Side-chain replacements in a minibinder against a bacterial Rieske protein

The target was a bacterial Rieske (2Fe-2S) protein, or possibly one domain of it, with this sequence: MSEFVAVAQADSVAEGEGRTVEVRGRRFALWRVEGAFHAIDDACPHRGGPLGAGVLQDGRVHCPLHGWAFDPRTGACLSNPERPVACYPTKVEDGVVWIDLQSSQNV

The site consisted of loops and neighbouring strands. It included a loop running from H46 through R47 to P50, a stretch from A53 through V55 to Q57, and a segment carrying H62, P64, L65, H66 and G67. The target's T20, R27 and D42 added a polar patch.

The starting binder had 71 residues in four helices: SDAYYIERFREILANGEARRLLREFLRRNPIPRSEEEFFDNLLRYLERNRGRSPVLEAWYEFYRAYWQAIQ

Predicted structure:
Amino acid sequence: MSEFVAVAQADSVAEGEGRTVEVRGRRFALWRVEGAFHAIDDACPHRGGPLGAGVLQDGRVHCPLHGWAFDPRTGACLSNPERPVACYPTKVEDGVVWIDLQSSQNV
Amino acid sequence: SDAYYIERFREILANGEARRLLREFLRRNPIPRSEEEFFDNLLRYLERNRGRSPVLEAWYEFYRAYWQAIQ
């Protein structure tokens, strides 16, 4: 069962930028890549580094603590393929970004 | 969880200069071979640049303390 929740105004996140968003005590990294929004768990599986506070370079989100690289579209970890992060469906309605809290991949 | 250090990182990386410099560093070191290699490279980079602004000084001091804390 899907459960979309509103997390940000779409125009508050510039292309190629990301941020940590928090809803119901959970943190997510929300990234805008090529016009689309992508949501993954904020905590890097390595040591909890905040992926929403990292940087996007060459299509990859880099954790600021130890540099692990993730594909924000899928949650895949290029630095350690056995340690992905969950990713969540997103949508934009009336200028608002929504995340489906009940759907995830790579868990 | 390293919650204390995570919140400190969020504060430091809220600064646009810090994020820009991290992106520049990662361009030259995109996938580290090990944690020690990443730490050494980033620490050396921060040490060379710490005099350029208070946020880089804070990042350098934080990162040194963080690495010591997790050894």

All structures and outcomes here were computed, so laboratory measurements could tell a different story. Each candidate was made from the best design so far and compared with it.

The first candidate, R10K in helix 1, was predicted to weaken binding. The arginine had formed a salt bridge with target D42 and a hydrogen bond to T20. Lysine made neither, yet still held a positive charge near the target's R27. It may have been a poorer fit to this mixed-charge patch, and the starting design was retained.

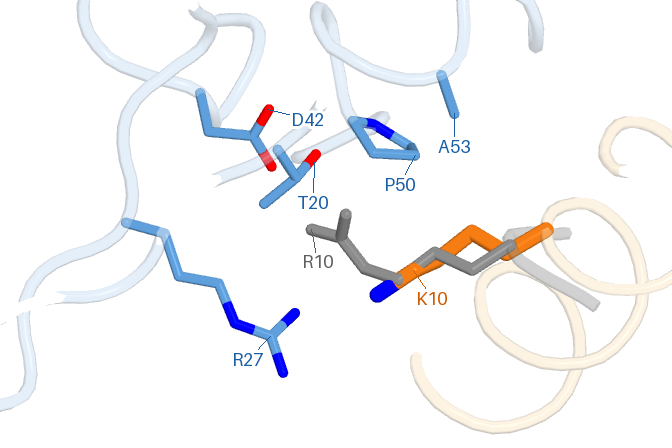
R10K beside target T20, R27, D42 and P50, with the old side chain gray, the new one orange and target residues blue. Each close-up shows one of several predicted models, with close polar atoms joined by dashes; the text counts only contacts that most of the models share.

With L26F/E35D, predicted binding was greatly improved. In helix 2, leucine 26 had rested against target V55 and H62. Phenylalanine kept those contacts, reached G67 and made a hydrogen bond from its backbone to target R60. In helix 3, the shorter aspartate preserved the hydrogen bond to target H46 and leaned against H66, which binder F39 now touched too. The larger ring plausibly covered the surface better, though the two replacements were not tested separately. Both were carried forward.

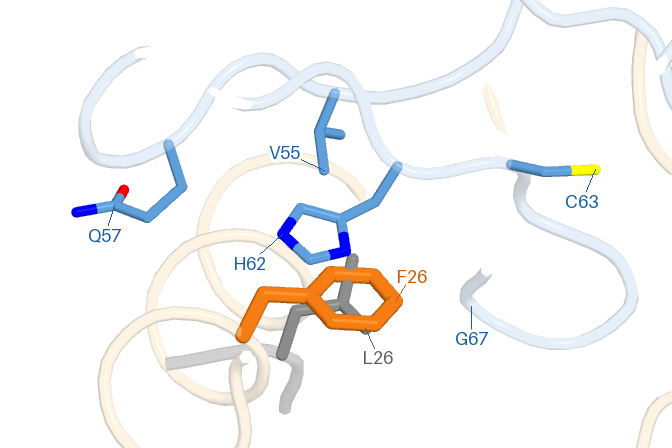
L26F with target V55, H62 and G67.

F26N was expected to be a weaker binder than that design. Asparagine still met target V55 and H62, but the G67 contact and the backbone hydrogen bond to R60 disappeared. As the only replacement, it suggested that a large nonpolar ring suited this spot better than a small amide. F26 stayed.

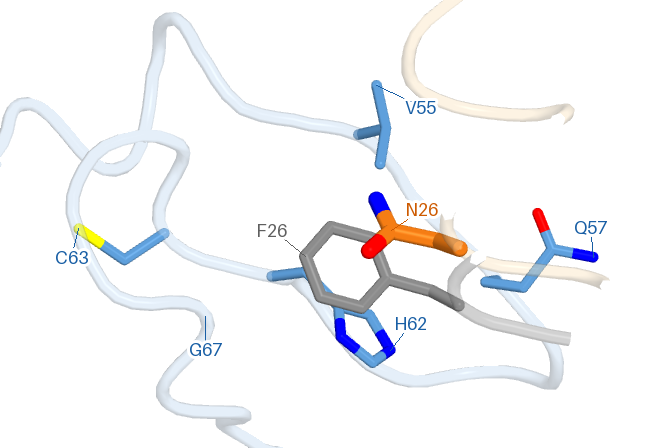
F26N near target V55, H62 and G67.

R10E/P32A left predicted binding about unchanged and was not adopted. Glutamate only grazed target T20 and A53, giving up the arginine's interactions, while alanine lost the loop proline's faint contact with target H66 and G67. Removing a positive charge beside target R27, which lysine had not done, may have offset the losses. With P32A also present this remained uncertain, but the salt bridge to D42 did not appear indispensable.

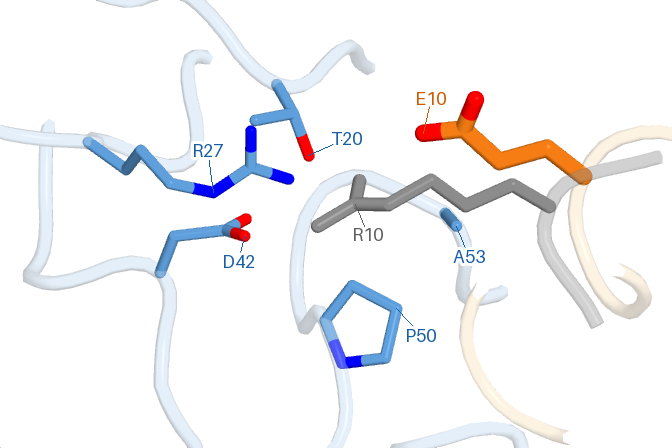
R10E among target T20, R27, D42 and A53.

D2E/F26P scored far below the best design so far. Glutamate at binder position 2 kept the aspartate's salt bridge to target R47. Proline, however, lost the ring's contacts with target V55, H62 and G67 and merely brushed Q57. Proline also lacks the backbone NH that a helix uses for hydrogen bonding, which made it the likelier cause.

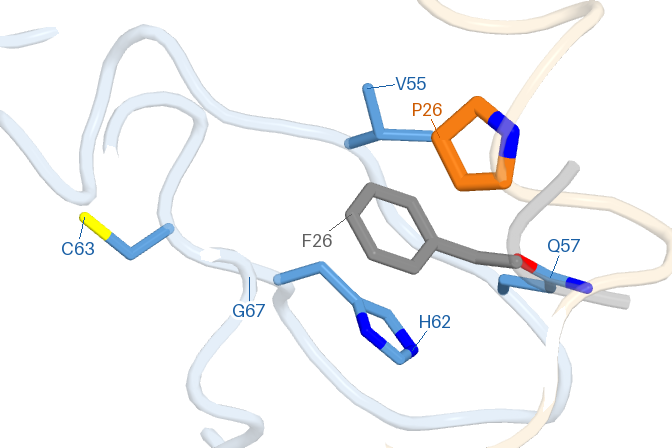
F26P with target V55, Q57, H62 and G67.

The next candidate, R19K, scored about level with the best design so far. Lysine remained against target V55 but dropped the hydrogen bond to the G54 backbone. Another long, positive side chain apparently sufficed at this helix 2 position, although arginine was retained.

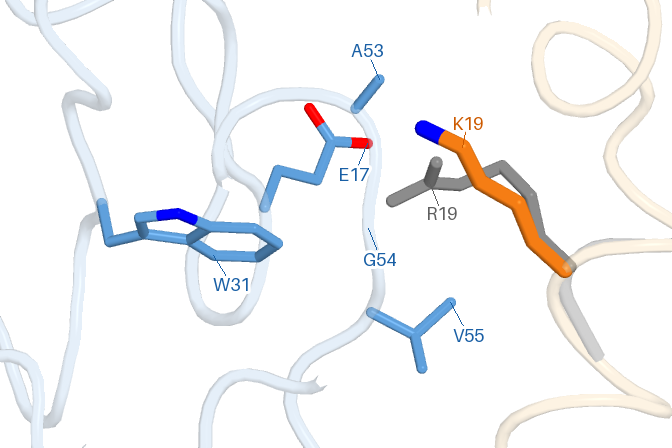
R19K beside target A53, G54 and V55.

Predicted binding was reduced by D35M/Y66Q, and the pair was set aside. Methionine lay against target H46 and H66 without the aspartate's hydrogen bond to H46. In helix 4, glutamine hydrogen-bonded to target H66 and the L65 backbone, but lost the tyrosine's close packing against them. Binder I70 also came away from target R47 and H66. Each original residue had combined a hydrogen bond with surface contact, and either loss could have mattered.

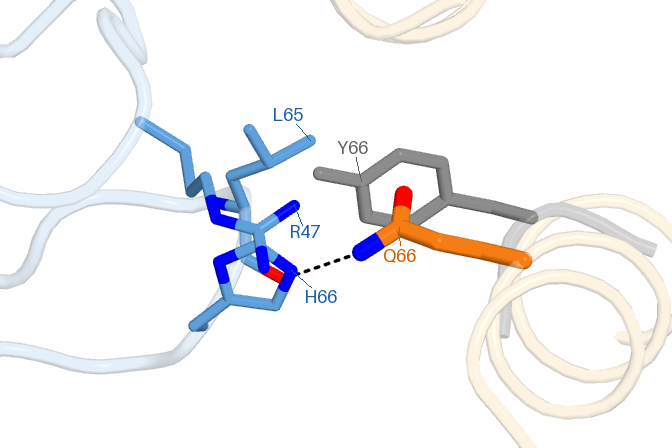
Y66Q near target R47, L65 and H66.

R19I/P30Q/Y66K was expected to be a much weaker binder. Isoleucine lost the arginine's hold on target G54 and V55, and glutamine made no lasting contact where the loop proline had made only light ones. Lysine 66 hardly reached target L65, whereas tyrosine had engaged both L65 and H66. Loosening separate parts of the interface at once probably explained the size of the drop, but no single replacement could be blamed.

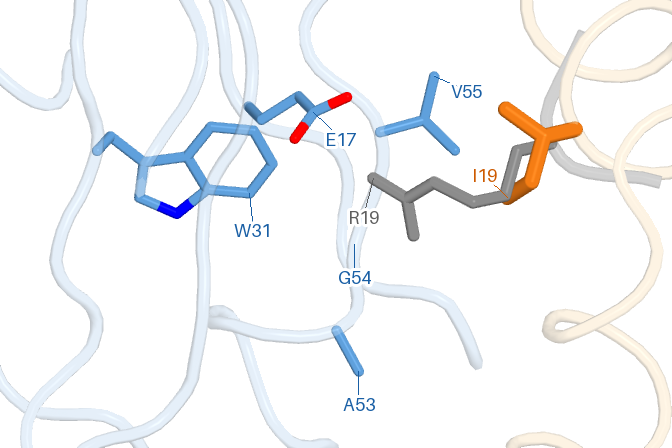
R19I with target A53, G54 and V55.

F62L, in helix 4, was predicted to strengthen binding and was carried forward. Neither side chain made steady contact with the target, and some packing elsewhere was lost, including that of binder F9 against target P64. The contacts did not explain the gain, though an effect on how the binder's own helices fitted together was possible.

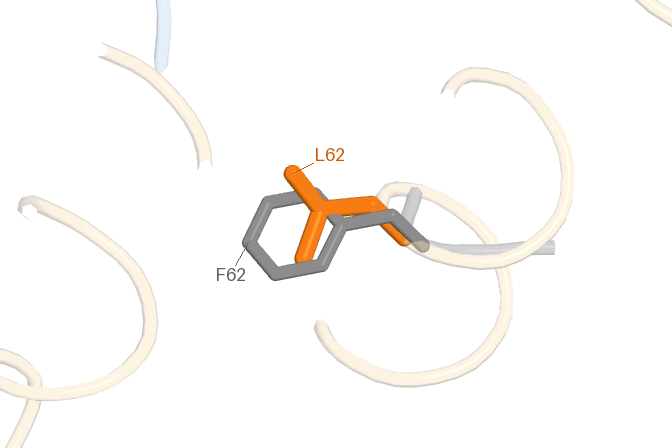
F62L, with no target residue close enough to be drawn.

F26E/I31R scored far below the new best design. Glutamate stayed beside target V55 and H62 but lost G67 and the backbone hydrogen bond to R60. In the binder's loop, arginine gave up the isoleucine's contact with target L78 and found no steady partner. Placing a charge against a partly nonpolar surface was probably costly, in line with F26N, although I31R may have contributed.

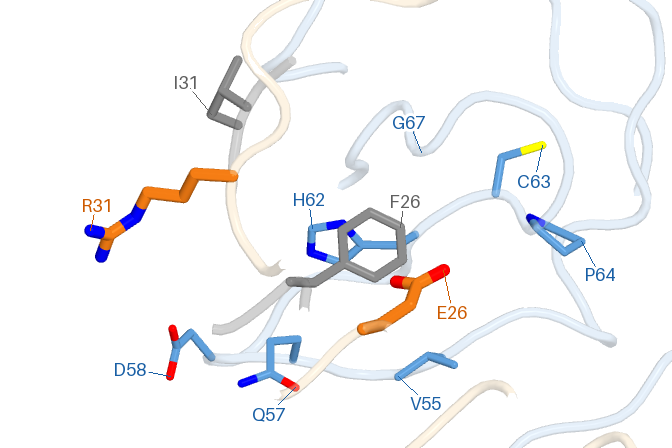
F26E/I31R with target V55, H62, P64 and G67.

For F9L/R23I/Y63M, predicted binding was improved. Leucine 9 touched target P64 as well as L65, where phenylalanine had been touching only L65. Isoleucine 23 kept target V55 and let go of L56 and Q57. Methionine 63 settled against target L65, replacing the tyrosine's contact with P64 and its hydrogen bond to that backbone. Elsewhere, binder E7 regained a salt bridge to target R27. Aliphatic side chains may have suited these nonpolar target residues, but their separate effects were unknown. All three joined the best design so far.

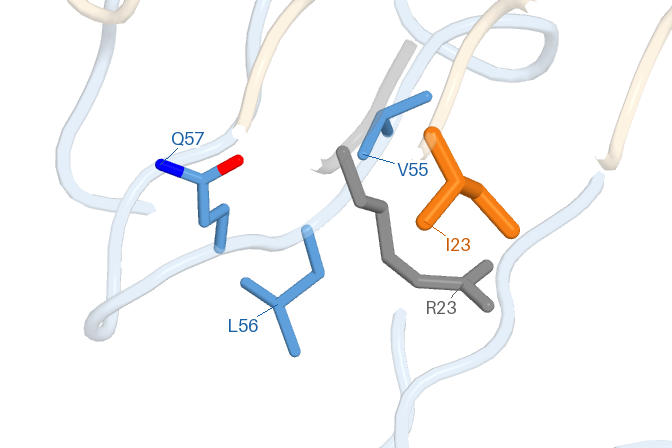
R23I beside target V55, L56 and Q57.

I23L/I31V made little difference to predicted binding and was not kept. Leucine added target Q57 to the V55 contact, while the smaller valine lost target R60 and L78 and only skimmed S79. Either both changes were minor or they cancelled out.

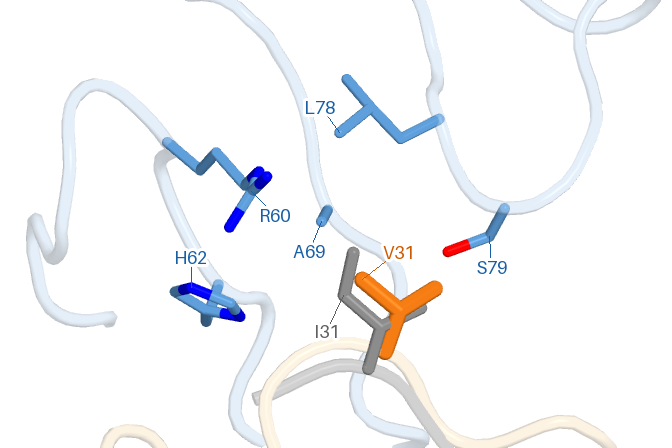
I31V near target R60, L78 and S79.

I31E alone also scored about the same as the best design so far. Glutamate traded the isoleucine's packing against target R60 and L78 for a salt bridge with R60. This loop position seemed able to use either kind of interaction, and isoleucine remained.

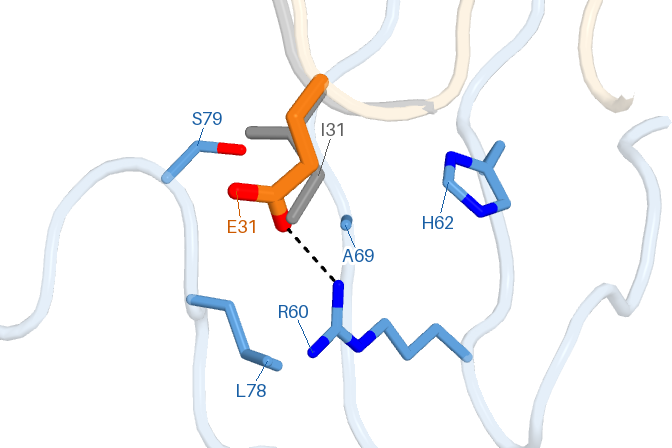
I31E with target R60, H62 and L78.

With L13M, predicted binding was essentially unchanged, so leucine stayed. The longer methionine reached target A53 in addition to P64, but binder R19 lost its hydrogen bonds to the target backbone at A53 and G54. The extra contact may simply have come at a neighbour's expense.

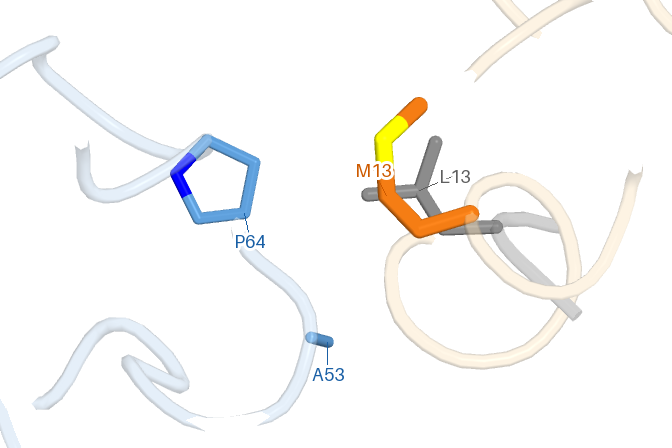
L13M beside target A53 and P64.

D2N/F38Y/W59F was expected to bind about as well as the best design so far and was not carried forward. Asparagine exchanged the salt bridge with target R47 for a hydrogen bond to its backbone. Tyrosine 38 preserved the ring's contacts with target L65, H66 and G67 and added a hydrogen bond to the P64 backbone. Binder position 59 had no lasting target contact in either form. Keeping a ring at 38 probably helped make the set tolerable.

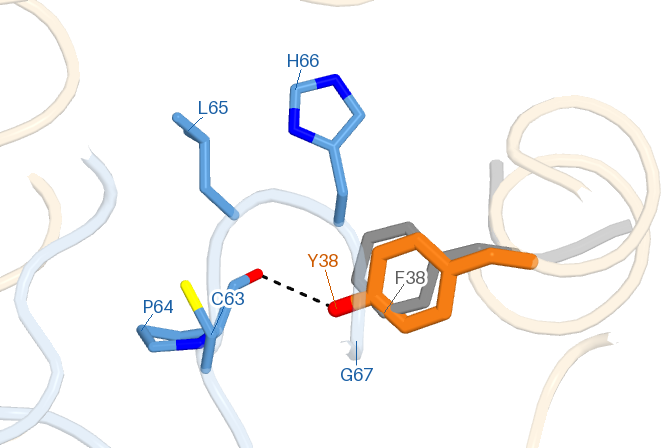
F38Y with target P64, L65, H66 and G67.

I31D/F38N/Y66I was predicted to weaken binding sharply. Aspartate 31 lost target R60 and L78 without forming the salt bridge that glutamate had made. Asparagine 38 offered only a hydrogen bond to the target's H66 backbone in place of broad ring contact. Isoleucine 66 lost the hydrogen bonds to target R47 and H66 and scarcely met L65. Removing both rings from the same target loop was a plausible cause, though neither was tested alone.

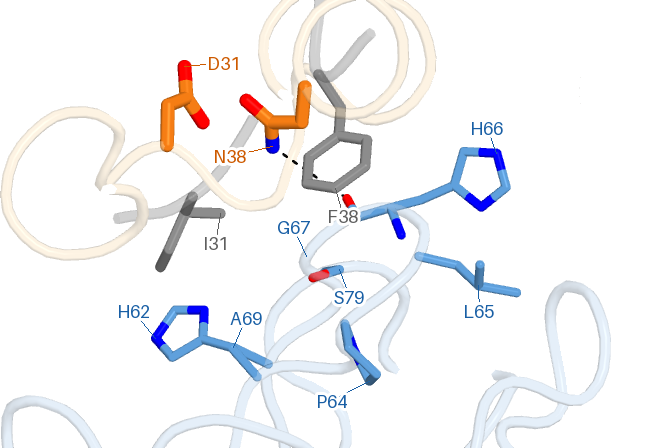
F38N/I31D near target H62, L65, H66, G67 and S79.

The best design overall came from the F9L/R23I/Y63M candidate and was expected to be a much stronger binder than the start. It carried F9L/R23I/L26F/E35D/F62L/Y63M, giving this sequence: SDAYYIERLREILANGEARRLLIEFFRRNPIPRSDEEFFDNLLRYLERNRGRSPVLEAWYELMRAYWQAIQ

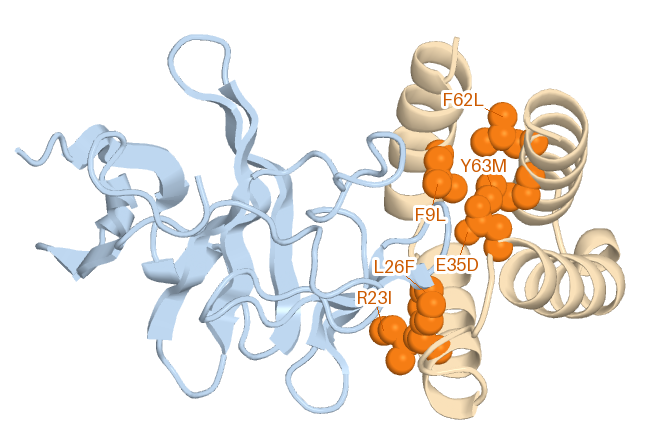
The final complex, with the target pale blue, the binder pale orange and side chains that differ from the start as orange spheres.

Taken together, the predictions favored nonpolar cover over target V55 and the segment from H62 to G67. The clearest preference was for phenylalanine at binder position 26. Aromatic rings at 38 and 66, against target L65 and H66, also appeared valuable, although that evidence came from combined replacements. The favored design surrounded these with aliphatic side chains at 9, 23 and 63, and had leucine at 62, away from direct contact. Its polar contacts included binder D35 with target H46 and a long positive side chain at 19 near target G54 and V55.

The predictions tolerated methionine at binder position 13 and glutamate at 31, and preferred arginine to lysine at 10, even though a candidate with glutamate there held level. They argued against asparagine, glutamate or proline at 26, and against combinations that stripped the rings from 38 or 66, even when the new side chains offered hydrogen bonds in return.